Researcher: Which surface of the DUF3168 domain-containing protein does this antibody Fv cover?

Target: MIDIENLIFTKIADMLRHEYPAINITGEFVNEPSSFPHVSIIMTDSTTIKNSIDGSSDYECSALRFEVNVYSNLKSGKKAQAKSIANMIDREFRNMNFVRVALLPMPNLAESGIYRMTGRYSGCCDGETFFRR

Starting Fv: VH: DVQLQESGPGLVKPSQSLSLTCSVTGYTIPIHHADSWIRQFPGNKLEWMGYIGLNGGAKFNPSLKSRFSITRDTSKNQFFLKLNSVTTEDTATYYCTRQHVINNSLEFWGQGTSVTVSS VL: DIQLTQTTSSLSASLGDRVTISCRASQDVRRHFNWYQQKPDGTVKLLIYYTSYLASGVPSRFTASGSGRDYSLAISNLEQEDIATYFCQQFYNNTATFGGGTKLEIK

Predicted complex (target, then binder):
């Protein structure tokens, strides 16, 4: 069985490293990154919900939720760099049928000269899907 | 296991439209799949024709231009191919598939149905 | 259009051998690369997705690798059931193309 979390992480990491070869990427939250740009990609939730395509309860899915944190410390253009990276990540999640729930700056490291953006993504995957029983 | 089965005419005349049905039966599949069509020409060359996602957009092979469409009937677990203005170059074995949208693989395939375009 | 080239159209090998099938893309496909097996009766099975991941039920004697434009599928300890045609496929930018196939025969 393939680890869906690891597949999603690997796809996004491969894309990011292609565009930013020295980018630091982690699968867990890092309170104060030591190198920049830095991205964390964390699966925050996996719950089973029932969905219906036609108003019946014939389909089940796992609601997967991801949190992405993007950090830049560029002296000039750190907001633009963080937004560029966030947009690339957003595109990858949309191609995997995830919906962006939030994308906003987080000011907690601003006095350290670090610009942080947090994105949250939700999607249904990895659940059992039944064709009418 | 998921099973896909193509059905439709095996012989179509030039300039007419080809219509095929894919019936999906069986058990649980991941919701991250799209419905797609593949064809295999004489000489074994495979061509991806396009997909339509459950909640997303569609993407079609540019080589088919406006001749090709995919529709579906979720109440019957069926999806359909329509290819207009066929020529002998559309003679092929047609496969319906379920495409995994995270890894873009064609994870489930039908058995294929042979279609000949001939006068 | 991204073209995929499988320069070897057929291979002949013995049971127990190891074979490698190569596929080259006309441009960098960033590891968005899959492999399929088509049996002589026409049935098709996914073997490998995203360069190197084994599909469900595929024996570990199948391995694959690649990056950029160059990708390969390796089959170890060949068995009779491995008689098939093997196709590479890329799916970069939500469009797909296939290689011409490599037919494997067991002598």
């Amino acid at each position: 069985m393939i680890d869906i979390e690891n597949l999603i992480f690997t796809k996004i990491a491969d894309m990011l490293r292609h565009e930013y070869p020295a980018i630091n990427i982690t699968g867990e939250f890092v309170n104060e990154p030591s190198s920049f740009p830095h991205v964390s990609i964390i699966m925050t939730d996996s719950t089973t919900i029932k969905n219906s395509i036609d108003g019946s309860s014939d389909y089940e899915c796992s609601a997967l939720r991801f949190e992405v944190n993007v950090y830049s410390n560029l002296k000039s253009g750190k907001k633009a760099q963080a937004k560029s990276i966030a947009n690339m990540i957003d595109r990858e999640f949309r191609n995997m049928n995830f919906v962006r729930v939030a994308l906003l700056p987080m000011p907690n490291l601003a006095e350290s000269g670090i610009y942080r953006m947090t994105g949250r993504y939700s999607g249904c995957c990895d659940g059992e899907t039944f064709f009418r029983r | 296991d998921v099973q896909l089965q193509e059905s439709g005419p095996g012989l179509v005349k030039p300039s007419q439209s080809l219509s095929l049905t894919c019936s999906v039966t069986g058990y649980t599949i991941p919701i991250h799949h799209a419905d797609s069509w593949i064809r295999q020409f004489p000489g074994n060359k495979l061509e991806w024709m396009g997909y339509i996602g459950l909640n997303g957009g569609a993407k079609f092979n540019p080589s088919l231009k406006s001749r090709f469409s995919i529709t579906r009937d979720t109440s019957k677990n069926q999806f359909f191919l329509k290819l207009n203005s066929v020529t002998t170059e559309d003679t092929a074995t047609y496969y319906c598939t379920r495409q995994h949208v995270i890894n873009n693989s064609l994870e489930f395939w039908g058995q294929g149905t042979s279609v000949t375009v001939s006068s | 259009d991204i073209q995929l080239t499988q320069t070897t159209s057929s291979l002949s090998a013995s049971l127990g051998d190891r074979v490698t099938i190569s596929c080259r893309a006309s441009q960098d496909v960033r590891r968005h690369f899959n492999w399929y097996q088509q049996k002589p009766d026409g049935t098709v099975k996914l073997l490998i997705y995203y360069t190197s991941y084994l599909a469900s039920g595929v024996p570990s004697r199948f391995t694959a690798s690649g990056s950029g434009r160059d990708y390969s599928l390796a089959i170890s300890n060949l068995e009779q059931e491995d008689i098939a045609t093997y196709f590479c496929q890329q799916f970069y930018n939500n469009t797909a193309t296939f290689g011409g196939g490599t037919k494997l025969e067991i002598k």

Modeller: The light chain (LC) lies along the target's first helix, at Leu7, Lys11 and Asp14, while the heavy chain (HC) reaches Met96, Asn97 and the strand carrying Cys124. Numbering is sequential along each chain. All structures and outcomes here are computed, not measured. Each mutant is compared with the reference, the best design so far.

Researcher: What does HC Ile102→Met do?

Modeller: In CDR-H3, Ile102 packs against target Leu7, Ile8 and Met96, and its backbone hydrogen-bonds to Lys11. The mutant ranks lower, with no reliable pose. This greasy patch may prefer a branched side chain to flexible methionine.

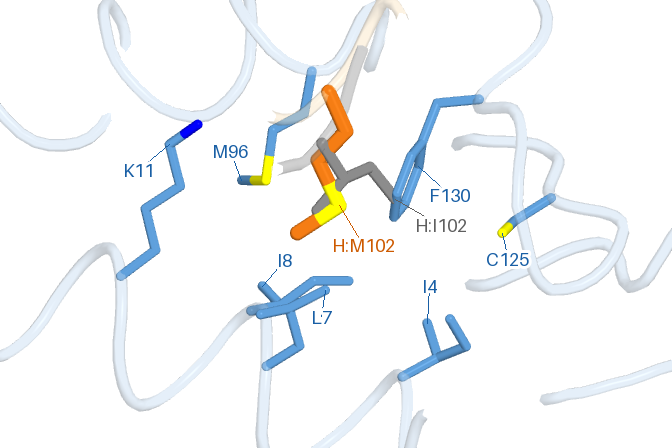
HC Ile102→Met near target Leu7, Ile8 and Met96, with the old side chain gray, the new orange and target residues blue. Each close-up shows one of several predicted models, with close polar atoms joined by dashes; the text goes by what most predictions agree on, which may be fewer bonds.

Researcher: And HC Thr28→Ser/LC Tyr50→Ser/LC Tyr53→Trp?

Modeller: Thr28 has no lasting contact. Both CDR-L2 tyrosines touch target Leu7, with Tyr50 hydrogen-bonding to Asp14 and Tyr53 to Asn6. This is a poorer predicted binder that cannot be placed confidently. Losing the tyrosines may matter, but their effects are not separated.

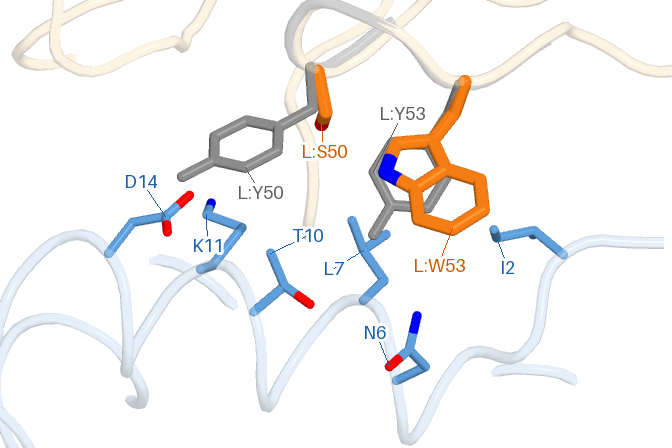
LC Tyr50→Ser/Tyr53→Trp overlaid on the earlier pose, near target Asn6, Leu7 and Asp14.

Researcher: How about HC His32→Gln?

Modeller: This CDR-H1 histidine hydrogen-bonds to the target's Met96 backbone. The mutant ranks higher and becomes the reference. The pose shifts and glutamine bonds to the Cys124 backbone instead, which its flexible amide may reach more easily.

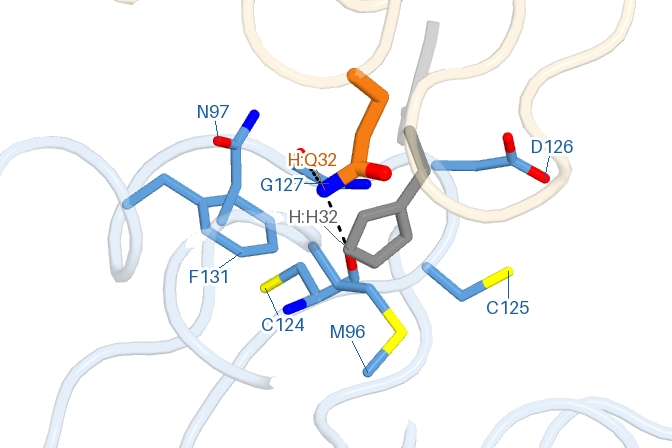
HC His32→Gln near target Met96, Asn97 and Cys124.

Researcher: What about LC Tyr50→Met?

Modeller: Tyr50 rests on target Leu7 and Lys11 while bonding to Asp14. Methionine ranks far lower and yields no dependable pose. The site probably needs the ring, its hydroxyl or both.

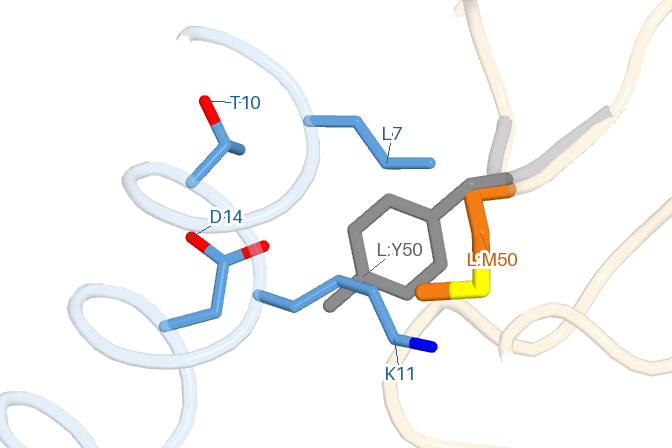
LC Tyr50→Met overlaid on the earlier pose, near target Leu7, Lys11 and Asp14.

Researcher: And HC Gly53→Lys?

Modeller: This CDR-H2 glycine makes no consistent contact. Lysine gives a better predicted binder and is kept. It only grazes target Asn95 and Asn97, but the pose moves and HC Pro30 meets target Tyr59, so the benefit may be indirect.

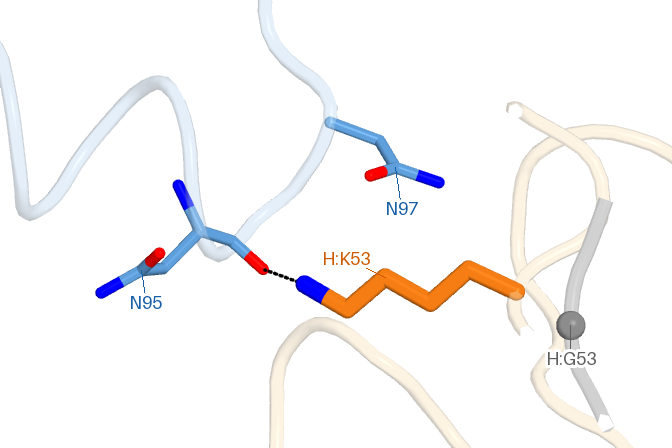
HC Gly53→Lys near target Asn95 and Asn97.

Researcher: How does HC Ile29→Asn/HC Glu107→Leu/LC Arg30→His fare?

Modeller: Ile29 packs against target Tyr59 and Asp126, Glu107 brushes Thr129, and Arg30 bonds to His18 and forms a salt bridge with Glu19. The mutant ranks far lower. The pose shifts, with Asn29 keeping the same neighbours, Leu107 resting on Thr129 and His30 retaining only packing on His18. Placing a polar residue against Tyr59 may contribute, though no single cause is established.

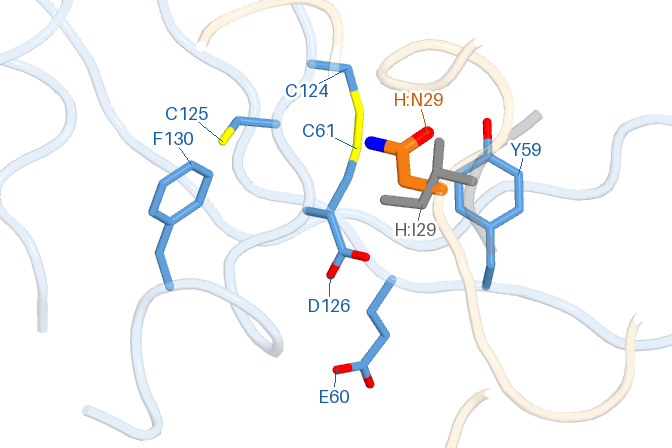
HC Ile29→Asn near target Tyr59 and Asp126.

Researcher: And HC Ile29→Leu/HC Asn103→Leu/LC His32→Tyr?

Modeller: Ile29 sits as before, while Asn103 and His32 just skim target Leu7 and Lys11, respectively. This better predicted binder becomes the reference. In a shifted pose, Leu29 meets Tyr59 and Cys61, Leu103 reaches Ile2, and Tyr32 lies against Lys11 while hydrogen-bonding to Glu92. HC Asn104 also bonds to Lys11. Together these plausibly outweigh the loss of LC Arg30's salt bridge.

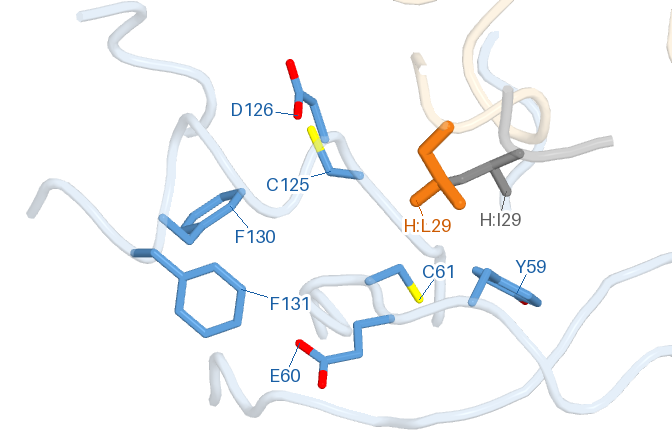
HC Ile29→Leu near target Tyr59 and Cys61.

Researcher: What happens with LC Tyr32→Phe?

Modeller: It removes the CDR-L1 hydroxyl that bonds to target Glu92. The result is a much poorer predicted binder. The ring still touches Lys11 and adds Thr10, but the pose moves, breaking the HC Asn104 bond to Lys11 and the HC Gln32 bond to Cys124. The hydroxyl probably helps anchor the arrangement.

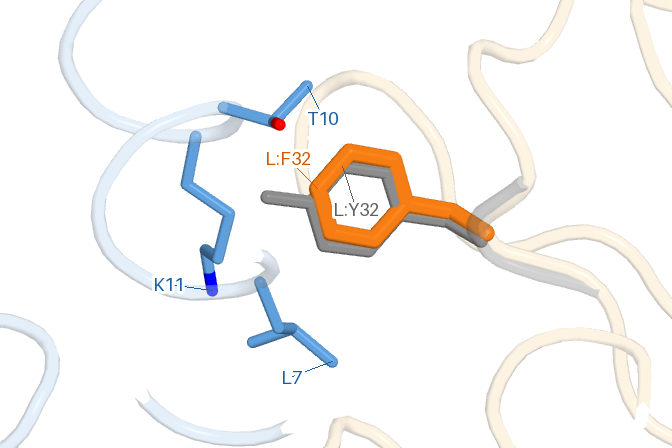
LC Tyr32→Phe with the old binder overlaid on the new pose, near target Thr10 and Lys11.

Researcher: And LC Arg30→Ser?

Modeller: In the reference, Arg30 only packs against target His18. The mutant ranks about level, so the reference stays. Serine touches Asp14 as the pose shifts. LC Asp28 and Tyr92 pick up His18, perhaps offsetting lost HC contacts with Cys124 and Ile2.

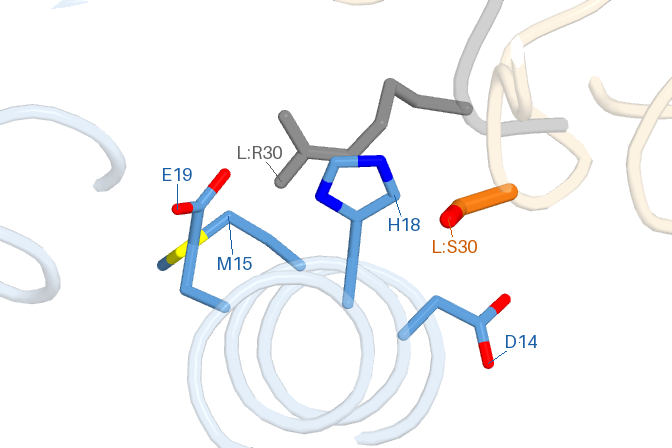
LC Arg30→Ser near target Asp14 and His18.

Researcher: What about LC Tyr49→His?

Modeller: This framework tyrosine covers target Leu7. Histidine ranks far lower. It touches Ile2 instead, and LC Arg30 regains its Glu19 salt bridge. A smaller, more polar ring probably shields Leu7 less well.

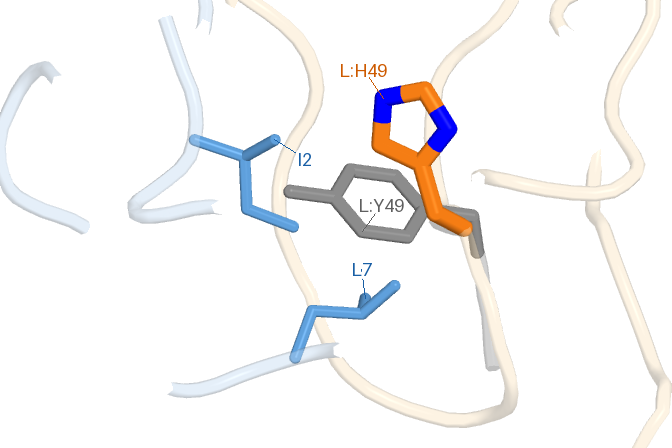
LC Tyr49→His near target Ile2 and Leu7.

Researcher: And HC Leu103→Phe/LC Tyr50→Lys/LC Tyr53→Trp?

Modeller: Leu103 touches target Ile2. The tyrosines flank Leu7, Tyr50 bonding to Asp14 and Tyr53 to Asn6 and Thr10. Predicted binding is much poorer, with no trustworthy pose. Lysine could in principle pair with Asp14, yet the result fits the earlier losses on replacing Tyr50. The other mutations may contribute.

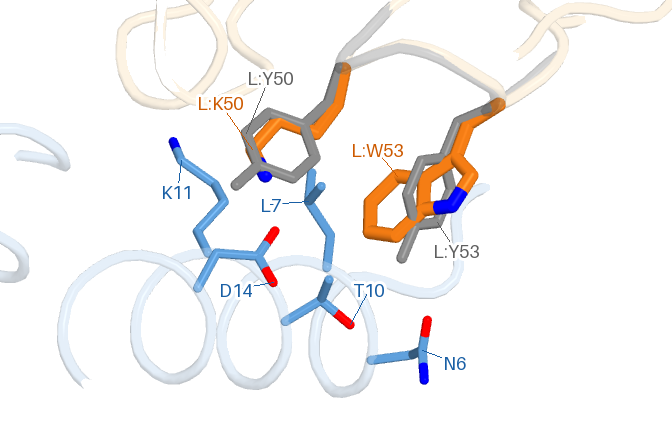
LC Tyr50→Lys/Tyr53→Trp overlaid on the earlier pose, near target Asn6, Thr10 and Asp14.

Researcher: How about HC Pro30→His/Ile31→Arg/Val101→Phe?

Modeller: Pro30 has no stable contact here, Ile31 touches target Cys124 and bonds through its backbone to Asn97, and Val101 rests on Met96 and Asn97. The mutant ranks higher and takes over as the reference. The pose adjusts, and His30 packs along Cys124 to Asp126, hydrogen-bonding to the latter. Arg31 keeps the backbone bond and reaches Val99 and Gly123, while Phe101 keeps valine's partners. HC Gln32 adds a bond to the Met96 backbone, and HC Ile102 reaches Phe98. Broader coverage may explain the joint gain.

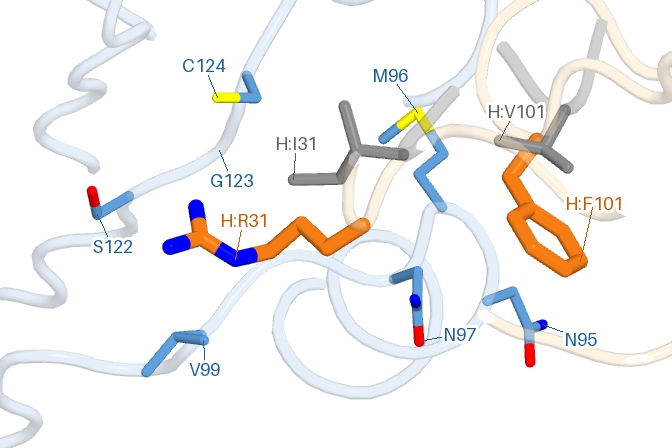
HC Ile31→Arg/Val101→Phe near target Met96, Asn97, Val99 and Gly123.

Researcher: And HC Phe101→Gly/HC Leu103→Phe/LC Tyr53→Arg?

Modeller: Phe101 covers target Met96 and Asn97, Leu103 contacts Ile2 and Leu7, and Tyr53 bonds to Asn6 and Thr10. This is a far poorer predicted binder, and its pose is uncertain. Glycine removes packing and may loosen CDR-H3, but any of the three could be responsible.

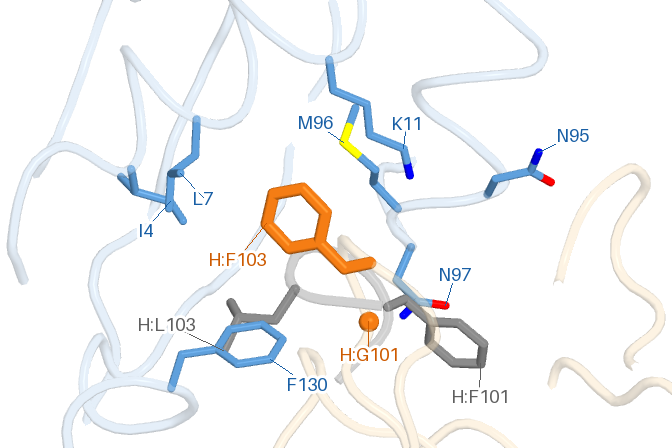
HC Phe101→Gly/Leu103→Phe near target Leu7, Met96 and Asn97.

Researcher: What does HC Asn104→Ser do?

Modeller: Asn104 hydrogen-bonds to target Lys11. The ranking is essentially unchanged, and asparagine stays. Serine makes the same bond, so either small polar residue seems adequate.

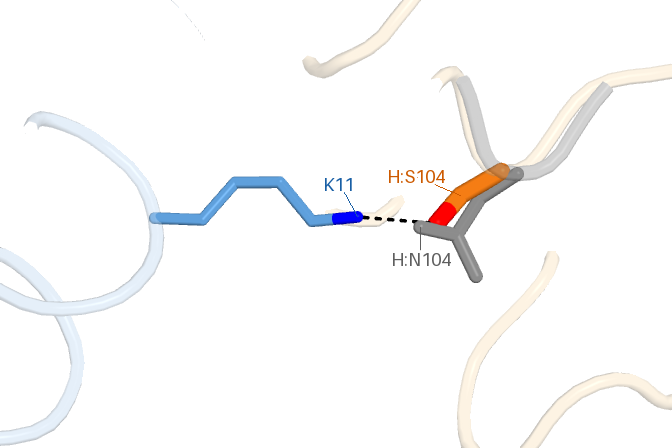
HC Asn104→Ser beside target Lys11.

Researcher: Which design is best overall?

Modeller: The one carrying HC Ile29→Leu/Pro30→His/Ile31→Arg/His32→Gln/Gly53→Lys/Val101→Phe/Asn103→Leu and LC His32→Tyr. It is a far better predicted binder than the start, with a confidently modelled interface.

Final Fv: VH: DVQLQESGPGLVKPSQSLSLTCSVTGYTLHRQHADSWIRQFPGNKLEWMGYIKLNGGAKFNPSLKSRFSITRDTSKNQFFLKLNSVTTEDTATYYCTRQHFILNSLEFWGQGTSVTVSS VL: DIQLTQTTSSLSASLGDRVTISCRASQDVRRYFNWYQQKPDGTVKLLIYYTSYLASGVPSRFTASGSGRDYSLAISNLEQEDIATYFCQQFYNNTATFGGGTKLEIK

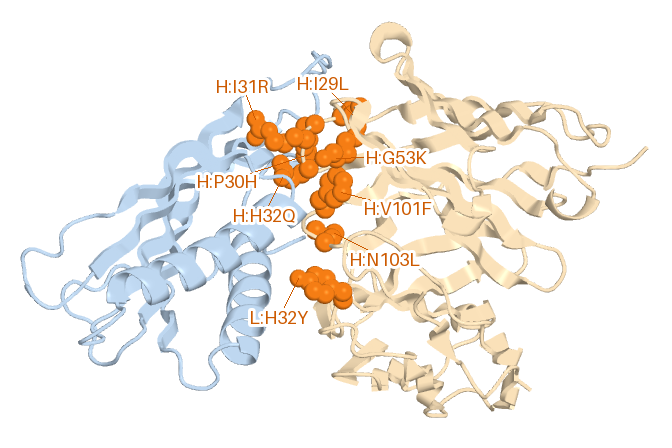
The final complex, with the target pale blue, the binder pale orange and side chains that differ from the start as orange spheres.

Researcher: What does this target want from a binder?

Modeller: The predictions favor tyrosines along its first helix: LC Tyr49 over Leu7, Tyr50 bonding to Asp14 and Tyr32 reaching Glu92. LC Tyr53 and Arg31 add polar contacts there, though neither is tested alone. They favor hydrophobic residues at HC 101 to 103, especially Ile102, against the patch formed by target Ile2, Leu7, Ile8 and Met96. HC Gln32 supplies an amide for the backbone at target Met96, Asn97 and Cys124, alongside HC His30 at Asp126 and HC Arg31 and Lys53 at Asn97. LC 30 and HC 104 tolerate serine. Avoid methionine at HC 102, replacing LC Tyr49 or Tyr50, and removing the hydroxyl of LC Tyr32.